Designing a minibinder against a glyoxalase/bleomycin resistance protein

Target, a glyoxalase/bleomycin resistance protein from Pseudomonadota: MISHIGIYVENLKNSSEFYIPLLEAINWEVIIKNDFCVAMGKGNIPFFEIYTGKPASSPIHIAFECASKEEVKTFYNTALQLNASDNGKPGYRDYFPDYYSSFVIDQNGHNLEGLYFGK

Starting binder: GFIRSKEELLARAEELKNELMDIVARLRDGEFASNAEWDAVVEEFNEKVNQQVAVASELRANYGIDEPFDSLHEVMPMPLEIVRRYYASQ

The predicted pose of the binder on its target:
Amino acid sequence: MISHIGIYVENLKNSSEFYIPLLEAINWEVIIKNDFCVAMGKGNIPFFEIYTGKPASSPIHIAFECASKEEVKTFYNTALQLNASDNGKPGYRDYFPDYYSSFVIDQNGHNLEGLYFGK
Amino acid sequence: GFIRSKEELLARAEELKNELMDIVARLRDGEFASNAEWDAVVEEFNEKVNQQVAVASELRANYGIDEPFDSLHEVMPMPLEIVRRYYASQ
């Protein structure tokens, strides 16, 4: 299992104004926040980290595990309110049984997925 | 003038790095009676990082020197892991 994920952004303030409200909408919390990095997670354990620095040259794909279909919808709608682009409306996918997800493209071009396994 | 010398800024960056590592050692090795006590030291850490970022930014903007930012990138995984382990142990 991945212990944690770090991404690099040129403007930490701008990225924080996107990622913090997005992940708080699915009940994540800010654990570390300073002028160099922001670290967020659940249960006070930081998992998603944003660093001031040179971004990756290519987009990445990240799936955030949601607790329910409603959280997948909340993730998607919150991302759109924060000016992400639609990349897949909330719904069941044909990939696997009980695969419910949504996709958005953030301001860095990353494909962000809200994902729930269940009925 | 208003722009601090390269040598003054580099000396300040080294001082801040040492102070930052002292705070990290307190987080790693200290005994904390409460999460409030822990959180206060984490806030000291955040404030020291902010001071280092300000000096690092001045060095980059005025002299094209990236070393203090490179040093922050090298160091930062350690305090993040200490924070992660503290809360996982609660």
């Amino acid at each position: 299992m991945i212990s944690h994920i770090g991404i690099y952004v040129e403007n930490l303030k701008n990225s924080s104004e996107f990622y913090i409200p997005l992940l708080e909408a699915i009940n994540w919390e800010v654990i570390i926040k300073n002028d160099f990095c922001v670290a967020m997670g659940k249960g006070n354990i930081p998992f998603f980290e944003i660093y001031t620095g040179k971004p990756a040259s290519s987009p990445i794909h990240i799936a955030f595990e949601c607790a329910s279909k409603e959280e997948v919808k909340t993730f998607y709608n919150t991302a759109l309110q924060l000016n992400a682009s639609d990349n897949g409306k909330p719904g069941y996918r044909d990939y696997f049984p009980d695969y419910y997800s949504s996709f958005v493209i953030d301001q860095n071009g990353h494909n962000l997925e809200g994902l729930y396994f269940g009925k | 003038g208003f722009i601090r010398s390269k040598e003054e800024l580099l000396a300040r960056a080294e001082e801040l790095k040492n102070e930052l590592m002292d705070i990290v050692a307190r987080l790693r090795d200290g005994e904390f009676a409460s999460n409030a006590e822990w959180d206060a030291v984490v806030e000291e850490f955040n404030e020291k990082v902010n001071q280092q970022v300000a000096v690092a930014s001045e060095l980059r903007a005025n002299y094209g020197i990236d070393e203090p930012f490179d040093s922050l990138h090298e160091v930062m995984p350690m305090p993040l892991e200490i924070v992660r382990r503290y809360y996982a142990s609660q």

All structures and binding changes here are computer predictions, not laboratory measurements.

1. The starting binder is the first reference. In its second helix, Val49 rests against target Asn34, while Ile82 in the third has no lasting target contact. What follows from Val49→Ala with Ile82→Val?

Prediction: The modelled interaction gets much weaker, and no reliable bound arrangement emerges. Both swaps trim hydrophobic side chains, which may loosen the interface or the binder's own packing.

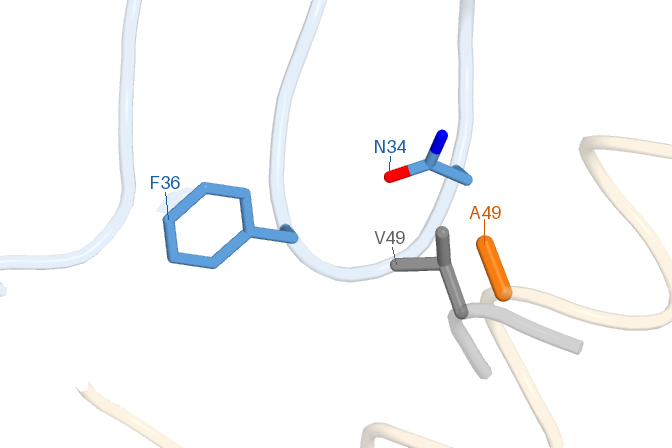
Val49→Ala near target Asn34 and Phe36, with the old side chain gray, the new one orange and target residues blue. Throughout, dashed lines are the polar contacts of just the one model drawn; a bond that most other predictions lack is treated as absent in the text.

2. On the binder's third helix, Val83 touches target Ile32 and Pro46. Its neighbor Arg84 lies against target His4 and Pro46, hydrogen-bonds to His4 and the Pro46 backbone, and forms a salt bridge with Glu49. How do Val83→Ile and Arg84→Met fare?

Prediction: Modelled binding is essentially unchanged, so the reference stays. Ile83 touches only Ile32, and Met84 only Pro46. Arginine's polar bonds appear dispensable in this pairing, perhaps because methionine retains a long, flexible chain.

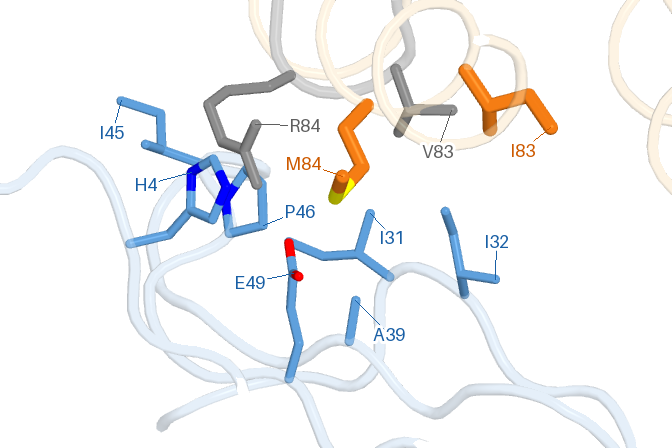
Arg84→Met and Val83→Ile near target His4, Ile32, Pro46 and Glu49.

3. Binder Asn46 hydrogen-bonds to target Asn34, and binder Glu81 grazes target His4. The binder's His73 meets target Tyr8 and Phe36 and bonds to the Thr52 backbone. What do Asn46→Glu, His73→Gln and Glu81→Gln do?

Prediction: They diminish predicted binding. The glutamines preserve the old contacts, whereas Glu46 touches Ile32 and Asn34 but bonds to the Lys33 backbone instead. Losing the Asn34 bond is a possible cause.

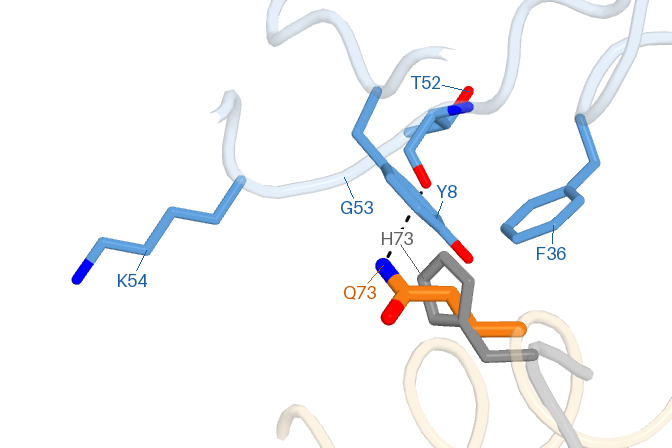
His73→Gln near target Tyr8, Phe36 and Thr52.

4. Asn50, in the binder's second helix, nestles against target Asp35 and hydrogen-bonds to its backbone. What if Asn50→Gln accompanies Arg84→Leu, which replaces the partner of target His4, Pro46 and Glu49?

Prediction: The modelled interaction weakens sharply, leaving the placement uncertain. Glutamine may be too long for the backbone bond, or branched leucine may fit less well than methionine.

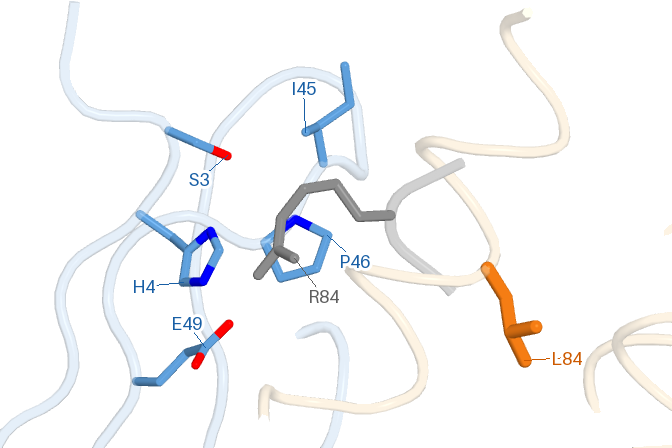
Arg84→Leu overlaid on the reference, near target His4, Pro46 and Glu49.

5. Binder Tyr87, late in the third helix, leans on target Asn44. What happens when Tyr87→Thr joins Asn50→Arg, beside target Asp35?

Prediction: Expected binding falls steeply, with no dependable complex. Arginine complements aspartate in charge but may be too large here, and threonine may not reach Asn44.

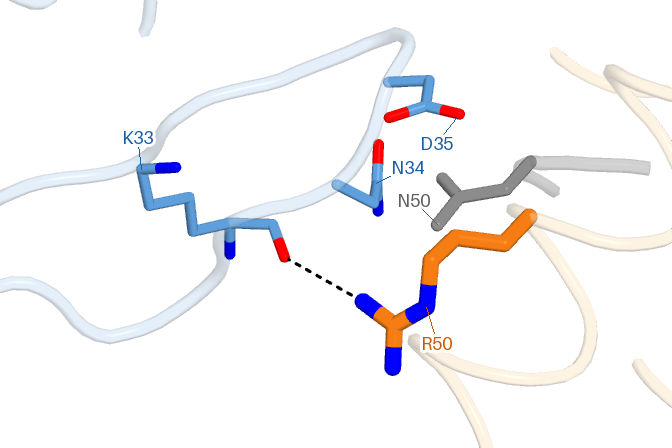
Asn50→Arg near target Lys33, Asn34 and Asp35.

6. Binder Leu72 and Met76 both touch target Phe36, and Met76 also reaches Cys37 and Tyr51. What is the effect of Leu72→Tyr and Met76→Tyr?

Prediction: The modelled interaction gets weaker, although these contacts persist and Tyr76 adds a hydrogen bond to Asn34. The contacts do not explain the loss; rigid rings may simply fit less comfortably.

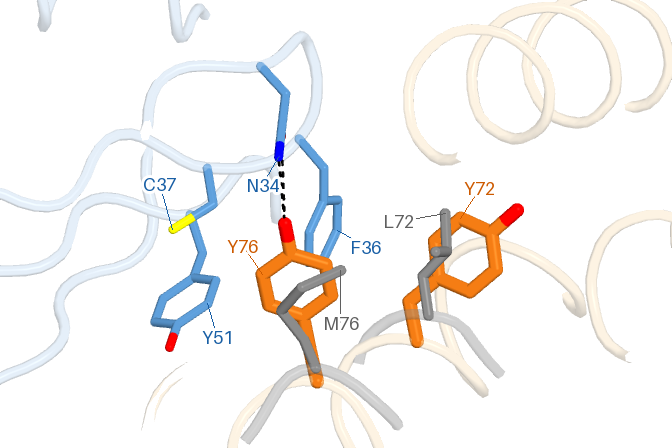
Met76→Tyr and Leu72→Tyr near target Asn34, Phe36, Cys37 and Tyr51.

7. Neither Asn62 in the binder's second helix nor Met78 in its third steadily touches the target. How does a variant with Asn62→His and Met78→Glu compare?

Prediction: It is predicted to boost binding and becomes the reference, carrying both swaps forward. Neither new residue engages the target, so any explanation, such as better-supported helices, is speculative.

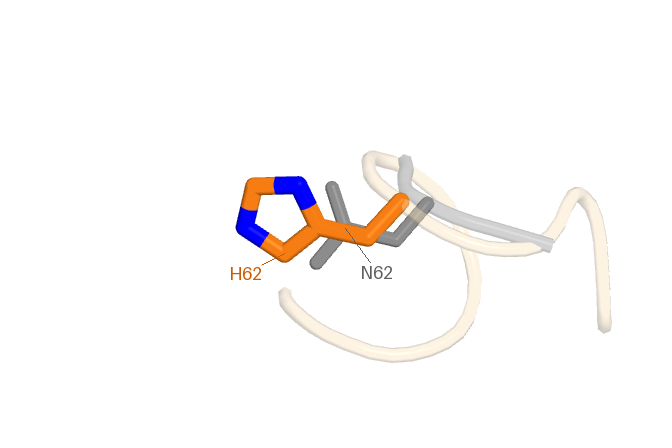
Asn62→His, with no target residue close enough to show.

8. Binder Pro77 has no regular target partner, while Asn50 bonds to the backbone of target Asp35. What comes of Asn50→Asp with Pro77→Gln?

Prediction: Modelled binding declines. Asp50 keeps the bond but brings like charges together. Gln77 hydrogen-bonds to target Tyr51, while binder Met76 loses Tyr51 and Leu80 loses target Glu49. Removing proline may disturb this stretch of the third helix.

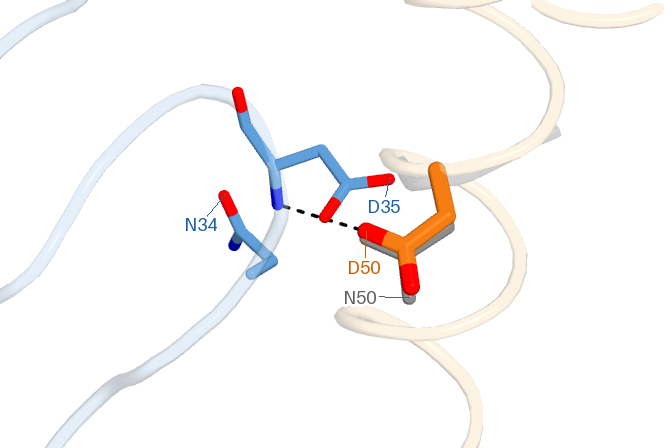
Asn50→Asp beside target Asn34 and Asp35.

9. Binder Glu19 (first helix) and Val75 (third) lack steady target contacts. What if Glu19→Gln and Val75→Ile accompany Asn50→Asp, opposite target Asp35?

Prediction: The modelled interaction holds level, and the reference stays. Gln19 and Ile75 gain no partners, and Asp50 again bonds to the Asp35 backbone. The like charges seem tolerable, casting suspicion on Pro77→Gln in the previous variant.

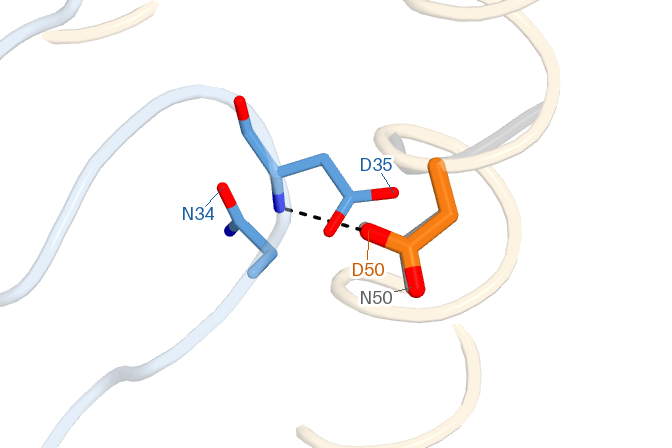
Asn50→Asp with target Asn34 and Asp35.

10. Ala11 and Leu20 in the binder's first helix, and Arg85 in its third, make no consistent target contact. What do Ala11→Arg, Leu20→Lys and Arg85→Val bring?

Prediction: They greatly diminish predicted binding, and no trustworthy complex forms. Since no direct contact is swapped away, charges replacing nonpolar residues may be upsetting the binder's fold.

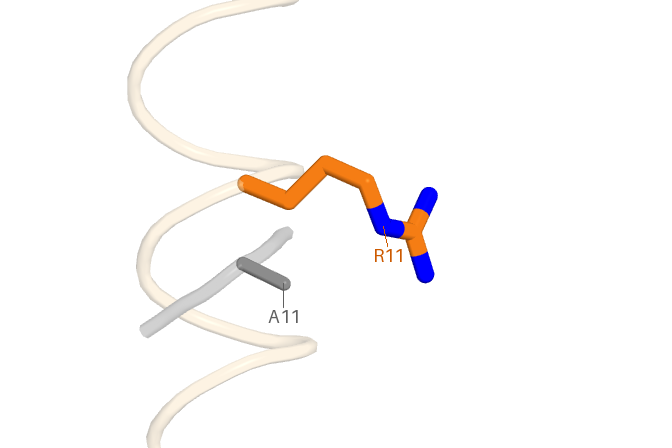
Ala11→Arg, with no target residue within drawing range.

11. Along the binder's third helix, Leu80 touches target Glu49, Arg84 bridges to that same residue, and Tyr87 meets target Asn44. How do Leu80→Lys, Arg84→Phe and Tyr87→Ser fare?

Prediction: The modelled interaction becomes far weaker. The binder shifts, and none of the new residues holds the target, not even lysine with its opposite charge to Glu49. Binder His73, Met76 and Val83 also lose contacts, suggesting that the swapped face positions the whole helix.

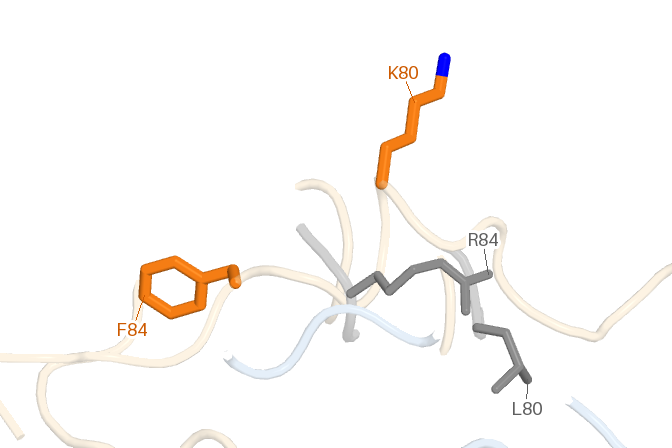
Arg84→Phe and Leu80→Lys, with the reference overlaid on the variant and no target residue near enough to draw.

12. Binder Leu72 lies against target Phe36, and Leu80 and Arg84 both meet target Glu49. What results from Leu72→Asn, Leu80→Gly and Arg84→Leu?

Prediction: A large loss of expected binding, with no credible placement. Asparagine and glycine remove hydrophobic surface, and glycine tends to destabilize helices, though the individual effects cannot be separated.

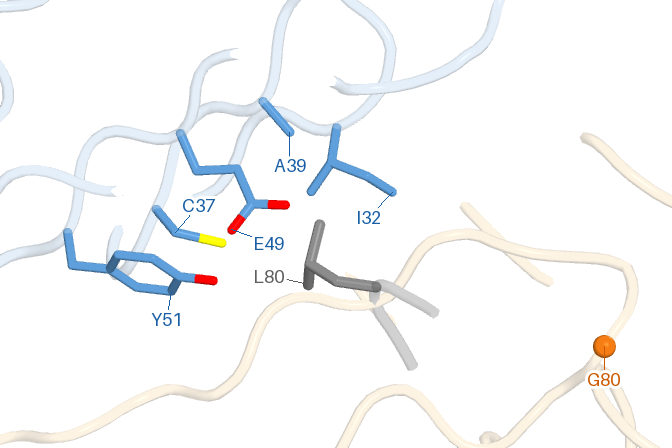
Leu80→Gly overlaid on the reference, near target Ile32, Glu49 and Tyr51.

13. Phe45 in the binder's second helix only brushes target Asn34. What if Phe45→Gly joins Leu72→Pro and Leu80→Phe, replacing partners of target Phe36 and Glu49?

Prediction: Modelled binding drops heavily, and the complex is poorly defined. Glycine and proline could each disrupt a helix, so this says little about Phe80 itself.

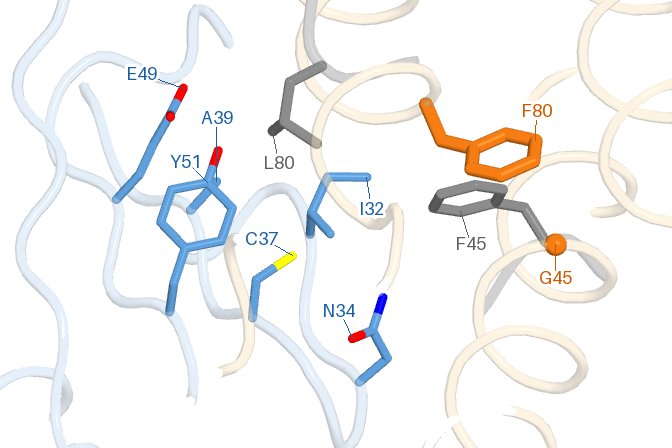
Leu80→Phe and Phe45→Gly overlaid on the reference, near target Ile32, Asn34, Glu49 and Tyr51.

14. Binder Val53, in the second helix, touches target Asp35 and Phe36. How does Val53→Phe do alongside His73→Gln, by target Tyr8, and Leu80→Gln, by target Glu49?

Prediction: The variant is expected to bind far more weakly and finds no convincing position. Gln73 preserves its contacts in variant 3, so crowding by Phe53 or polarity at 80 seems likelier to be responsible.

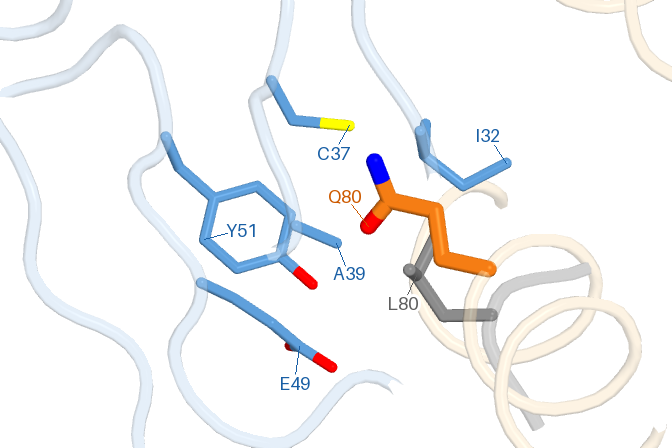
Leu80→Gln overlaid on the reference, near target Ile32, Glu49 and Tyr51.

15. Binder Lys6 and Arg60 have no stable target partners, whereas His73 engages target Tyr8, Phe36 and Thr52. What do Lys6→Leu, Arg60→Gln and His73→Lys change?

Prediction: Modelled binding stays about the same, and the swaps are not kept. Lys73 touches only Tyr8, and the other two remain unengaged. The Thr52 backbone bond appears nonessential here.

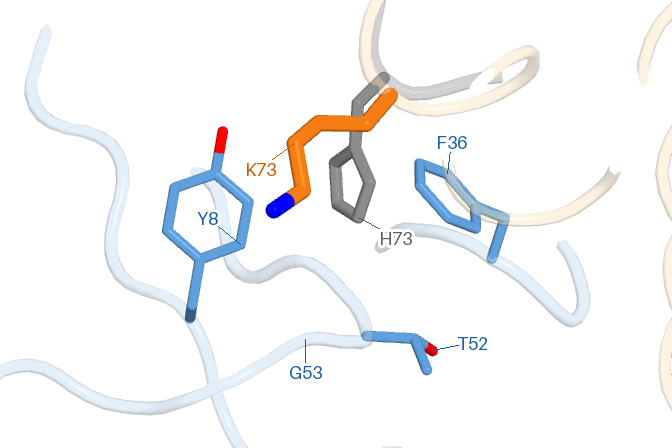
His73→Lys near target Tyr8, Phe36 and Thr52.

16. Binder Asn46 bonds to target Asn34, and Arg84 to target Glu49 and the Pro46 backbone. What follows from Asn46→Leu with Arg84→Tyr?

Prediction: The modelled interaction gets much weaker, with no settled arrangement. Leucine's side chain cannot hydrogen-bond, and tyrosine's ring may not fit where flexible arginine and methionine do.

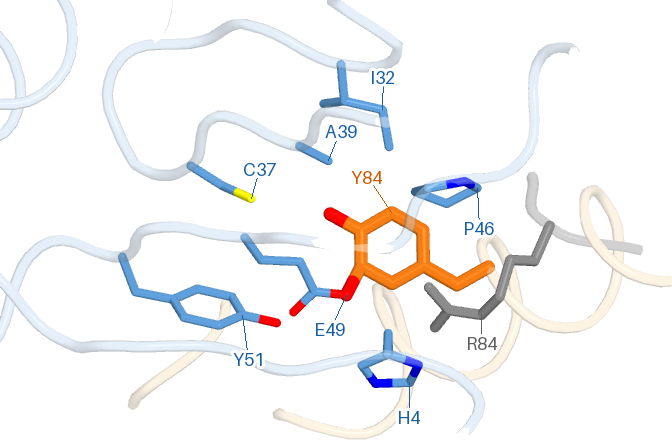
Arg84→Tyr near target His4, Pro46 and Glu49.

17. Binder Leu80 rests on target Glu49, and Val83 on target Ile32 and Pro46. What about Leu80→Phe with Val83→Lys?

Prediction: This pair is predicted to diminish binding severely. The binder moves, leaving Phe80 without a partner and Lys83 against target Ile45. Binder Met76 loses Cys37 and Tyr51, while His73 trades its Thr52 bond for contact with Tyr51. Extra bulk or charge probably suits this largely nonpolar patch poorly.

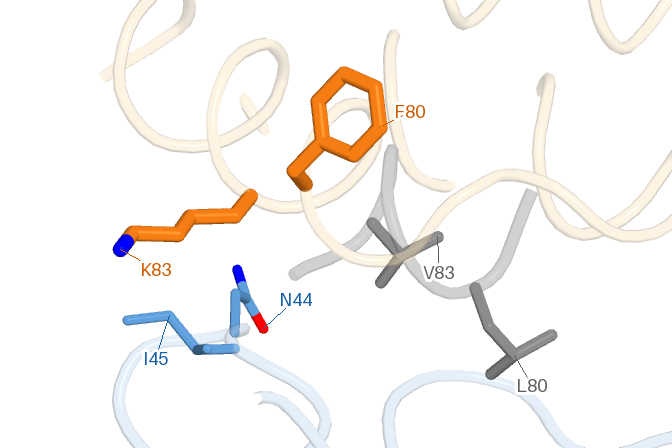
Leu80→Phe and Val83→Lys near target Asn44 and Ile45, with the reference overlaid on the variant.

18. Together, binder Leu80, Val83 and Arg84 cover target His4, Ile32, Pro46 and Glu49. How do Leu80→Asn, Val83→Ile and Arg84→Pro compare?

Prediction: Expected binding is far weaker. The binder repositions: Asn80 and Pro84 disengage, and Ile83 just skims target Asn44. Fresh contacts, including binder Pro79 with target Pro46, do not compensate. Ile83 is tolerated in variant 2, pointing to the polar asparagine or helix-breaking proline.

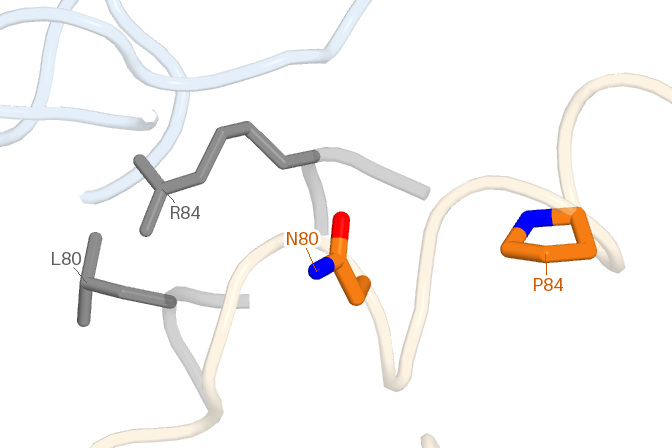
Arg84→Pro and Leu80→Asn, with the reference overlaid on the variant and no target residue close enough to draw.

19. Binder Trp38 (second helix) and Pro79 (third) have no lasting target contact, while Asn50 bonds to the backbone of target Asp35. What do Trp38→Phe, Asn50→Asp and Pro79→Leu do?

Prediction: The modelled interaction gets stronger, making this the reference. Phe38 stays unengaged, Asp50 keeps the backbone bond, and Leu79 reaches target Ile32, which Val83 releases. Binder Pro77 and Leu80 gain target Tyr51, and Leu80 also gains Pro46. Wider hydrophobic contact plausibly helps, though no swap is isolated.

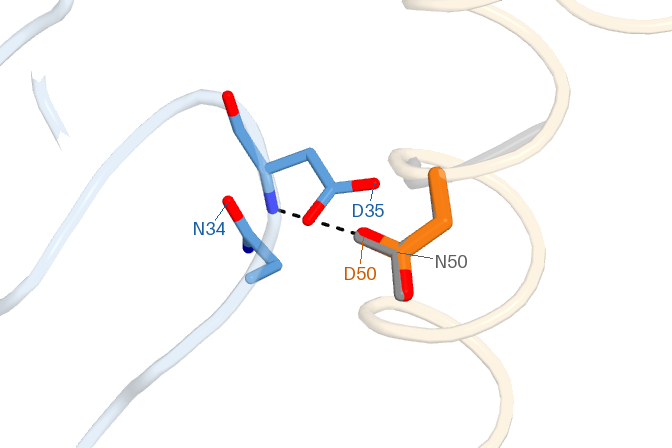
Asn50→Asp next to target Asn34 and Asp35.

Variant 19 is the best overall, with far stronger predicted binding than the start and a confidently modelled interface. It carries Trp38→Phe, Asn50→Asp, Asn62→His, Met78→Glu and Pro79→Leu.

Final binder: GFIRSKEELLARAEELKNELMDIVARLRDGEFASNAEFDAVVEEFNEKVDQQVAVASELRAHYGIDEPFDSLHEVMPELLEIVRRYYASQ

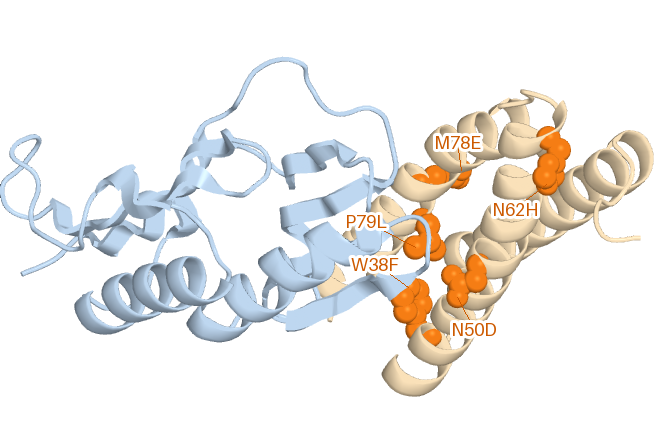
The final complex, with the target pale blue, the binder pale orange and side chains that differ from the start as orange spheres.

The predictions favor a hydrophobic third helix laid across target Ile32, Phe36, Pro46 and Tyr51, using binder Phe69, Leu72, Met76, Pro77, Leu79, Leu80 and Val83. Every variant replacing Leu80 fares far worse, though always alongside other swaps. Binder position 84 appears to suit a long, flexible chain: arginine bonds to target His4, Pro46 and Glu49, and methionine is tolerated. Binder Tyr87 extends the interface to target Asn44, while position 73 can take histidine or lysine against target Tyr8.

Along the target's Asn34–Phe36 stretch, the predictions favor compact residues on the binder's second helix: valines at 49 and 53, asparagine at 46, and asparagine or aspartate at 50 for the backbone bond.

Since swaps come in groups, the cautions are inferences. The predictions disfavor longer side chains at binder position 50, rings at 53, 72, 76, 80 and 84, leucine at 84, and polar residues at 80 or 83. They also disfavor new glycines or prolines within helices, and charges replacing the first helix's nonpolar residues.